Design review of a minibinder against a Coriobacteriales HIRAN domain protein

The target was a HIRAN domain protein from Coriobacteriales, possibly a single domain of a longer chain.

Target sequence: MAERSKNYCYFYIAGFKYWDGLFVQSKLKVGQKLRLVPELDNPFDPHAIAIYRKKTKLGFVPRKLNEGLAQLLYFGHGEIFETYVAEVNLDGDPWERVAVSIRVKDAR

Starting binder, 72 residues: MSEEEKVRERAFSILKNELGMSEEEVEELRYLMSQVVRNVARMLAKLPPEKRYAELLELARWLKSEWEEMNQ

Here is the predicted structure of the unmutated complex.
């Protein structure tokens, strides 16, 4: 049976080791809802998309995935996305510690 | 000198002197460094002194990798 939402992308949070989520990582659980926040004033990457759980910055959408997603968010289409913690591997490599699933709601 | 300034100076020194970046290239990383430096300083403070250089080297390598992705 087909899912009501469709997978858009799946990735490990870029830079997780260096953002605020590191210090509260024991509170992260699979299934938690996340927010995608474009950083429009980011001079380093104009397509940068920060990832938050509540008020805690977890890191970024990987640069290789962010341009199309940033454009959709700019044009107000962000409500079609549901973003969730997909993996939490606290004993693993910091670069693969937290995975995220971004899904598109079935708009039909 | 603040702990954050020490972290930045050490990481930038590694970028220039060990990882081969120019002064101009390292300046392009100042914004990103400013965003992470407090958390790195906090992380380093929790480490034994003998492990701190390895973390600074890893930070420098991460910064260089981010710079390289920007310039692809």
């Amino acid at each position: 049976m087909a899912e009501r939402s469709k997978n858009y992308c799946y990735f490990y949070i870029a830079g997780f080791k260096y953002w605020d989520g590191l210090f509260v990582q024991s509170k992260l659980k699979v299934g938690q809802k996340l927010r995608l926040v474009p950083e429009l004033d980011n001079p380093f990457d104009p397509h940068a998309i920060a990832i938050y759980r509540k008020k805690t910055k977890l890191g970024f959408v990987p640069r290789k995935l962010n341009e199309g997603l940033a454009q959709l968010l700019y044009f107000g289409h962000g409500e079609i996305f549901e973003t969730y913690v997909a993996e939490v591997n606290l004993d693993g490599d910091p670069w693969e510690r937290v995975a995220v699933s971004i899904r598109v709601k079935d708009a039909r | 000198m603040s702990e954050e300034e020490k972290v930045r100076e050490r990481a930038f020194s590694i970028l220039k002197n060990e990882l081969g970046m120019s002064e101009e290239e390292v300046e392009e990383l100042r914004y990103l460094m400013s965003q992470v430096v407090r958390n790195v300083a906090r992380m380093l403070a929790k480490l034994p002194p003998e492990k701190r250089y390895a973390e600074l080297l890893e930070l420098a390598r991460w910064l260089k990798s981010e710079w390289e992705e920007m310039n692809q």

The site combined the target's helical residues Lys17, Tyr18, Asp20, Leu22 and Phe23 with loop residues including Trp19, Pro43, Phe44 and Trp95. The binder faced it with its second and third helices. All structures and outcomes here were computed, and none was confirmed by experiment. Each trial mutated the template, meaning the best binder so far, and was compared with it.

Trial 1 put arginine in place of Asn39, which hydrogen bonded to the target's Asp20 and Tyr18 backbone and lay against its Phe23. The mutation was predicted to be severely damaging, leaving no reliable bound structure. Arginine was probably too long to reproduce these close polar contacts.

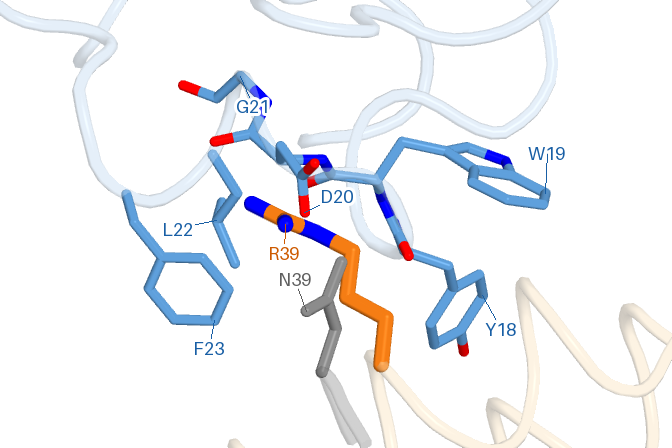
Arginine (orange) in place of Asn39 (gray), laid onto the template's pose near target Tyr18, Asp20 and Phe23 (blue). Here and below, any dashes link polar atoms that lie close in one sampled model; the description keeps to bonds found in a majority of the models.

Trial 2 tested alanine in place of Arg52, a third-helix residue with no consistent target contact. The ranking stayed level, and the template was kept. Alanine also stayed clear of the target, suggesting that this position contributed little.

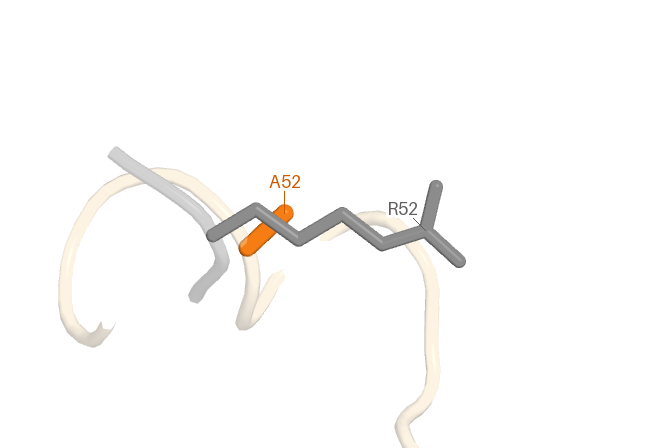
Alanine in place of Arg52, with no target residue near enough to draw.

Trial 3 introduced leucine in place of Glu66, which rested against the target's Phe44. The variant ranked far lower and could not be placed with confidence. Leucine often suits an aromatic neighbor, but its branched shape or lack of polarity may have fitted poorly here.

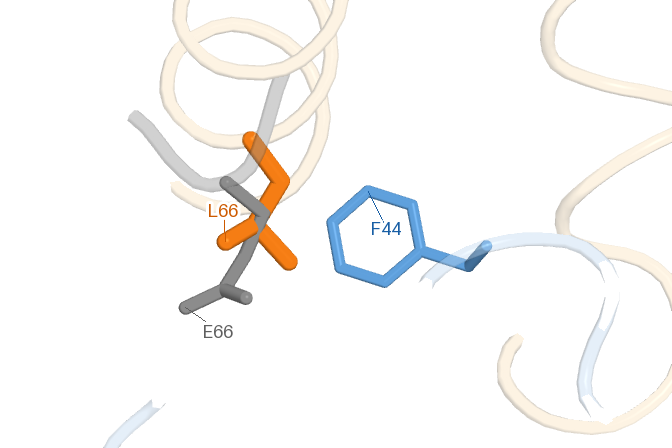
Leucine in place of Glu66, beside target Phe44.

Trial 4 combined alanine in place of Arg42, which lay on the target's Phe23, with arginine in place of Glu55, which formed a salt bridge with its Lys17. The pair was computed to be strongly unfavorable, with no dependable binding mode. Lost packing and a positive charge facing lysine were both plausible causes.

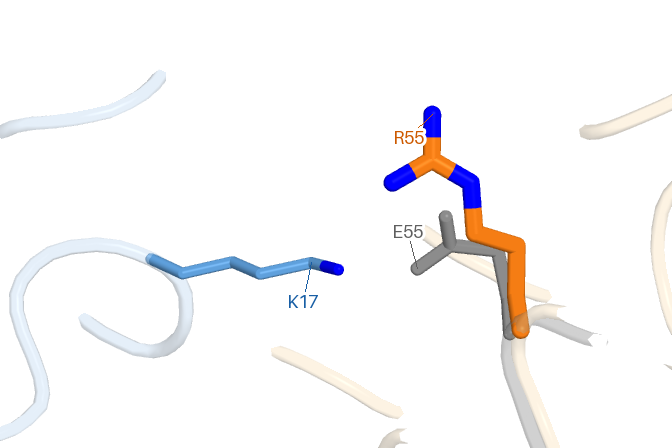
Arginine in place of Glu55, laid onto the template's pose near target Lys17.

Trial 5 used histidine in place of Asn39, the partner of the target's Tyr18 and Asp20, and valine in place of Leu59, which touched that same tyrosine. The modelled interface deteriorated sharply, and its geometry became uncertain. Either a ring at the hydrogen bonding position or a shorter side chain against the tyrosine could have been responsible.

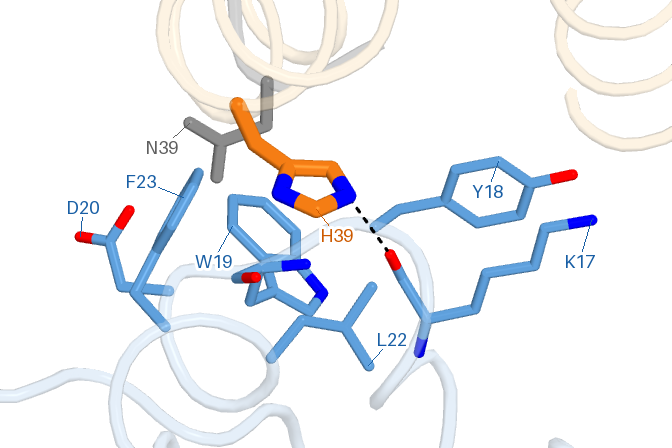
Histidine in place of Asn39, near target Tyr18, Asp20 and Phe23.

Trial 6 placed isoleucine alone in place of Leu59, against the target's Tyr18. This was predicted to impair binding greatly, and no convincing complex emerged. The two residues are equal in size, so branching next to the helix backbone was the likelier problem.

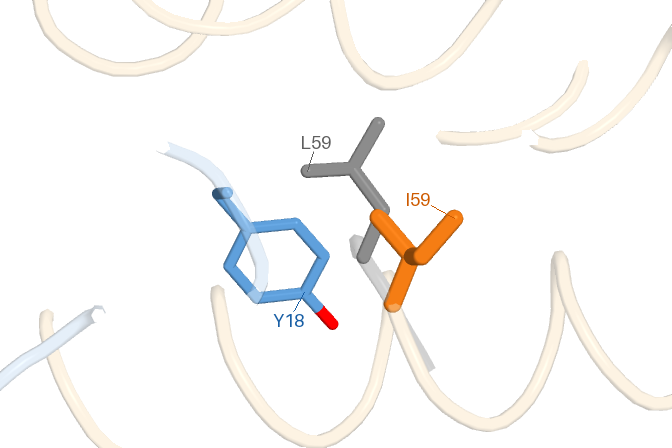
Isoleucine in place of Leu59, beside target Tyr18.

Trial 7 tried glutamine in place of Glu66, the neighbor of the target's Phe44. It ranked much lower, without a trustworthy bound arrangement. The original packing contact did not explain so large a response to an amide of similar shape.

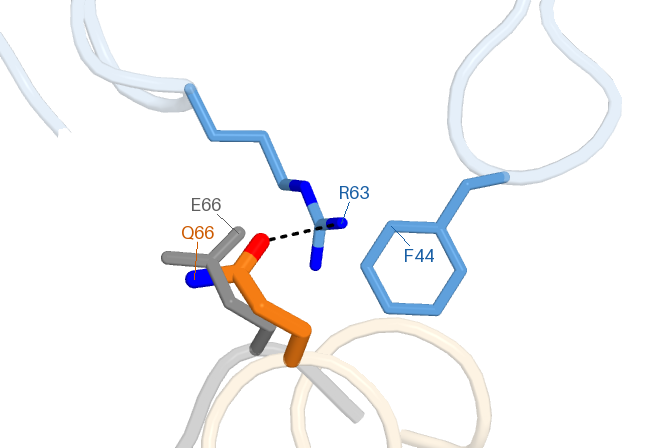
Glutamine in place of Glu66, near target Phe44 and Arg63.

Trial 8 paired tryptophan in place of Tyr31, which touched the target's Pro43, with phenylalanine in place of Leu59, which touched its Tyr18. The modelled interface improved, and this became the template. Trp31 spread across the target's Asn42, Pro43 and Phe44, while Phe59 packed against Tyr18 and hydrogen bonded to it through the binder backbone. The binder's Met43 shifted from Tyr18 toward the target's Leu22. Broader aromatic surfaces probably covered the site better, though neither mutation could be credited alone.

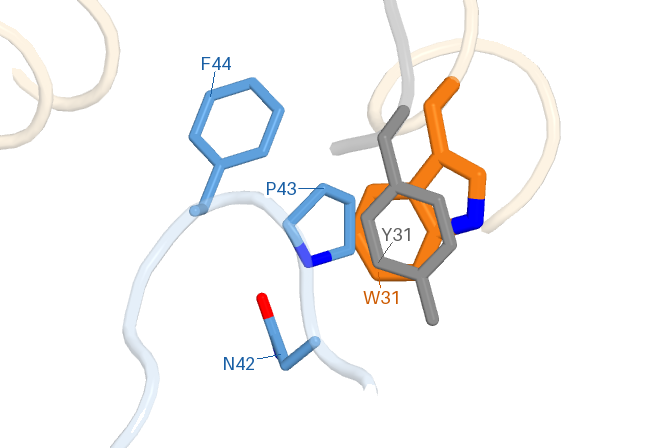
Tryptophan in place of Tyr31, beside target Asn42, Pro43 and Phe44.

Trial 9 put arginine in place of Met70, which leaned on the target's Phe44 from the end of the third helix. The mutation was predicted to be advantageous and was carried forward. Arg70 kept that contact and added a hydrogen bond to the backbone of the target's Pro43. A long side chain with a polar tip apparently suited a loop offering both a ring and a backbone carbonyl.

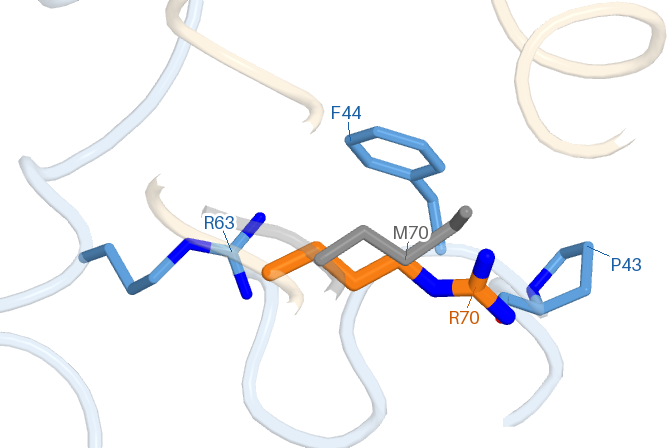
Arginine in place of Met70, near target Pro43, Phe44 and Arg63.

Trial 10 isolated arginine in place of Glu55, the salt bridge partner of the target's Lys17. It was computed to be highly unfavorable, and the binder had no well-defined placement. Attraction had presumably become repulsion, which could also account for trial 4 without any contribution from the alanine.

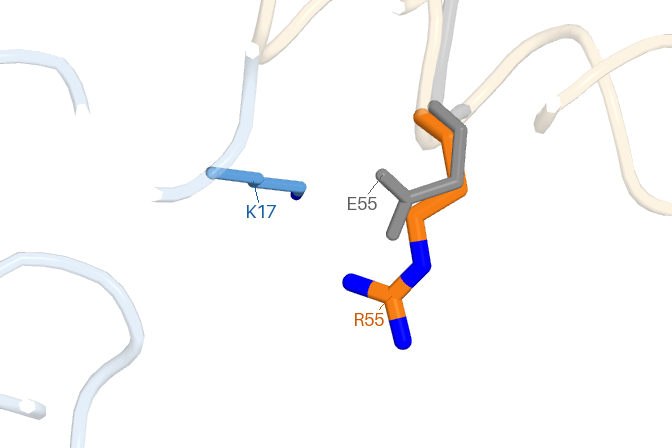
Arginine in place of Glu55, laid onto the template's pose beside target Lys17.

Trial 11 tested leucine in place of Lys46, which only grazed the target's Phe23. It was predicted to be tolerated, with no real gain, and was not retained. Leucine did pack against the ring, but this peripheral contact seemed to add little.

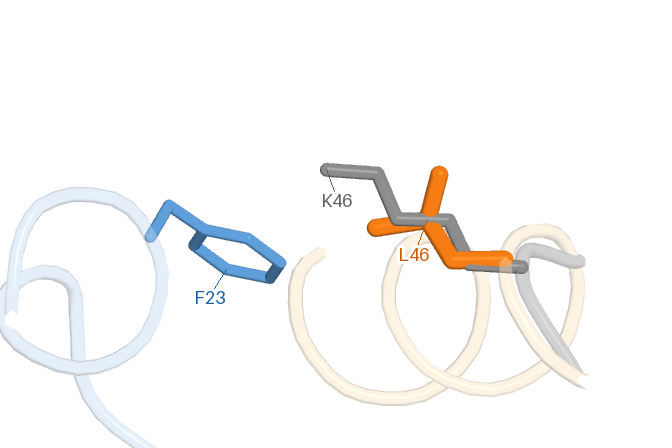
Leucine in place of Lys46, beside target Phe23.

Trial 12 combined tyrosine in place of Asn39, still bonded to the target's Tyr18 and Asp20, with serine in place of Phe59, which covered Tyr18. The variant ranked far lower and yielded no credible complex. Tyrosine may have crowded a tight polar site, and serine removed most of a hydrophobic surface, but their effects could not be separated.

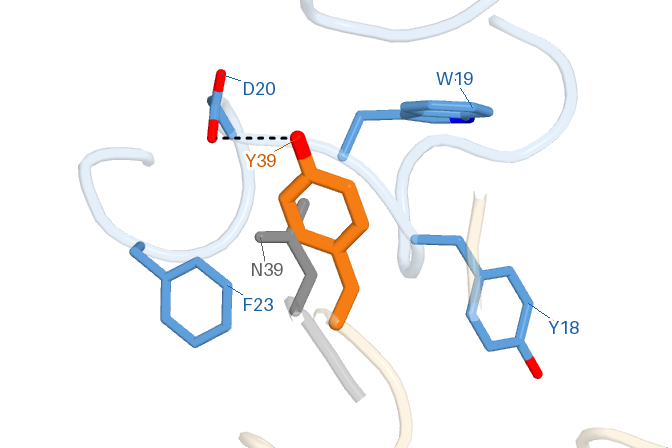
Tyrosine in place of Asn39, near target Tyr18, Trp19, Asp20 and Phe23.

Trial 13 introduced phenylalanine in place of Leu32, which met the target's Phe44, and glutamine in place of Trp62, which lay against its Tyr18 and Trp95. Together they were predicted to impair binding severely, leaving the bound structure unresolved. Crowding at Phe44, the loss of a large ring beside Tyr18, or both may have been the cause.

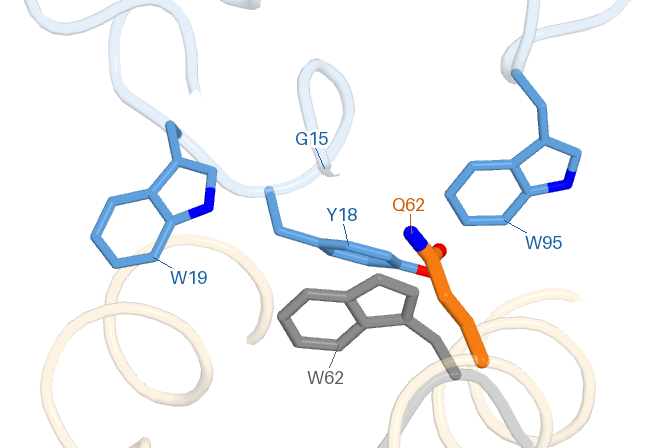
Glutamine in place of Trp62, laid onto the template's pose near target Gly15, Tyr18, Trp19 and Trp95.

Trial 14 used glutamate in place of Gln35, which touched the target's Trp19, and isoleucine in place of Val36, which touched its Tyr18 and Trp19. The modelled interface deteriorated greatly. Both positions kept their packing, and Glu35 gained a salt bridge to the target's Lys57 but sat near its negative Glu39. The binder's Leu29 and Trp31 lost contact with the target's Phe44. Repulsion or added bulk may have displaced the second helix.

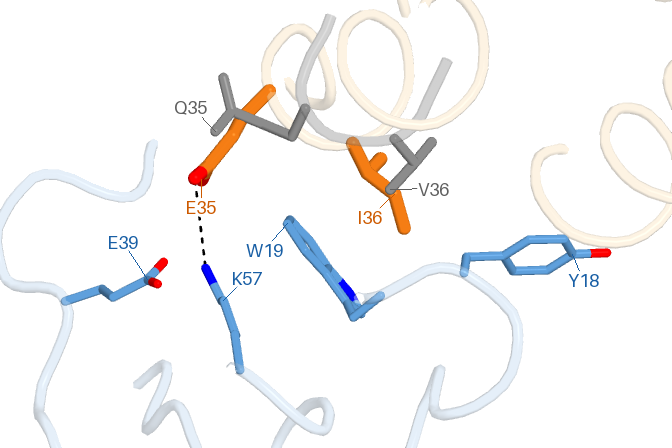
Glutamate in place of Gln35 and isoleucine in place of Val36, near target Tyr18, Trp19, Glu39 and Lys57.

Trial 15 paired alanine in place of Met33, which had no stable target contact, with isoleucine in place of Met43, which touched the target's Lys17 and Leu22. The variant ranked higher and became the template. Ala33 stayed off the interface, while Ile43 kept the methionine's partners and also reached the target's Tyr18 and Phe23. The binder's Arg70 gained a hydrogen bond to the target's Phe44 backbone and approached its like-charged Arg63, which lost a salt bridge to the binder's Glu69. Better hydrophobic packing by isoleucine was a plausible reason, although it was never tested alone.

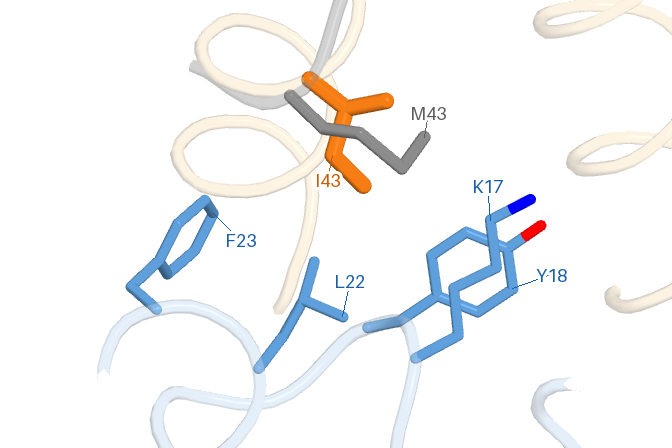
Isoleucine in place of Met43, among target Lys17, Tyr18, Leu22 and Phe23.

Trial 16 returned to glutamine in place of Glu66, still against the target's Phe44. This time it was predicted to be tolerated, ranking level with the template, and was not adopted. Glutamine preserved the packing. The mutations accumulated since trial 7 may have made the interface less sensitive at this position.

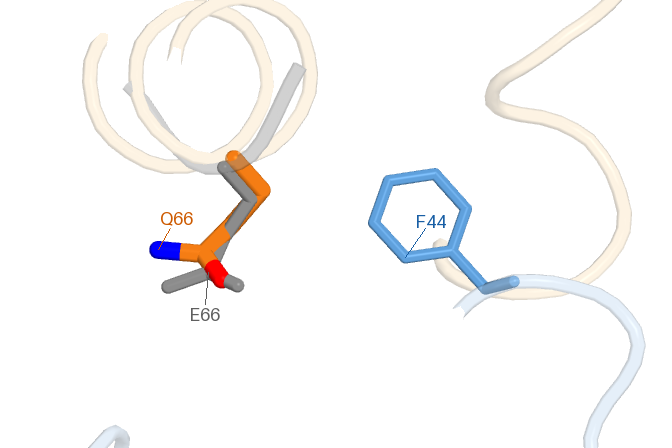
Glutamine in place of Glu66, beside target Phe44.

Trial 17 put tyrosine in place of Glu69, by then only brushing the target's Arg63. The mutation was computed to be unfavorable. Tyrosine packed on Arg63 and hydrogen bonded to the target's Lys64 backbone, and the binder's Glu66 formed a salt bridge with Arg63. However, the binder's Phe59 and Arg70 lost their hydrogen bonds to the target's Tyr18 and Phe44, respectively. The new edge contacts apparently came at the expense of more useful ones.

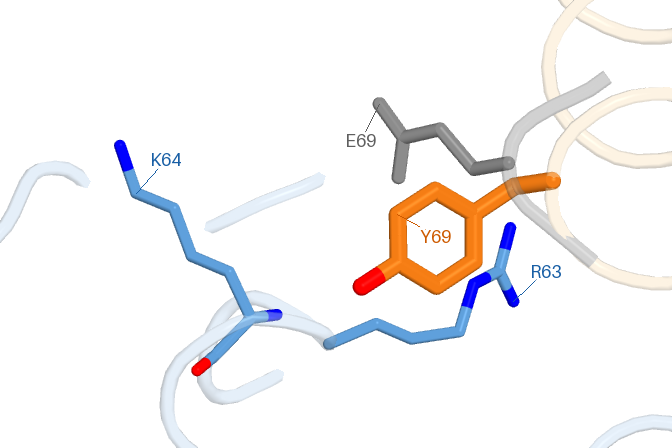
Tyrosine in place of Glu69, near target Arg63 and Lys64.

Trial 18 tried tryptophan in place of Glu55, which paired with the target's Lys17. It was predicted to be very damaging. The ring packed against the target's Lys17 and Tyr18, but the salt bridge was gone, and the binder's Val40 and Ile43 lost contact with Tyr18. As with arginine, losing the acid probably mattered, and the ring's bulk may have pushed its neighbors away.

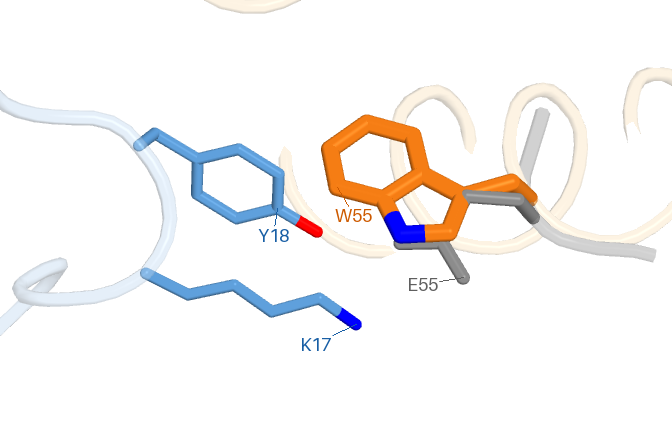
Tryptophan in place of Glu55, beside target Lys17 and Tyr18.

The best design was the template from trial 15, carrying Trp31, Ala33, Ile43, Phe59 and Arg70. It ranked far higher than the starting binder, with a confidently predicted interface.

Final binder: MSEEEKVRERAFSILKNELGMSEEEVEELRWLASQVVRNVARILAKLPPEKRYAELLEFARWLKSEWEERNQ

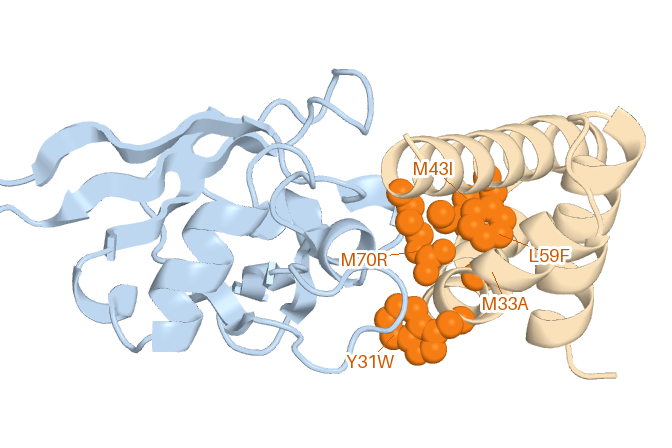
The final complex, with the target pale blue, the binder pale orange and the mutated side chains as orange spheres.

The predictions favored hydrophobic cover around the target's Tyr18, supplied by the binder's Val36, Val40, Ile43, Phe59 and Trp62. At the target's Pro43 and Phe44 loop, they favored the binder's Leu29, Trp31 and Leu32, together with Arg70 to bond with the backbone. The polar anchors were the binder's small amide Asn39, facing the target's Asp20 and Tyr18 backbone, and its acidic Glu55, which joined Glu58 at the target's Lys17.

The predictions disfavored larger residues at binder position 39, arginine or tryptophan at 55, and small or beta-branched residues at 59, though some of this evidence came only from paired mutations. Glutamate was the safer choice at 66, where tolerance of glutamine depended on the template. Extra contacts from positions 46 and 69 brought no predicted benefit, and none made up for disturbing the packing and hydrogen bonds around the target's Tyr18 and Phe44.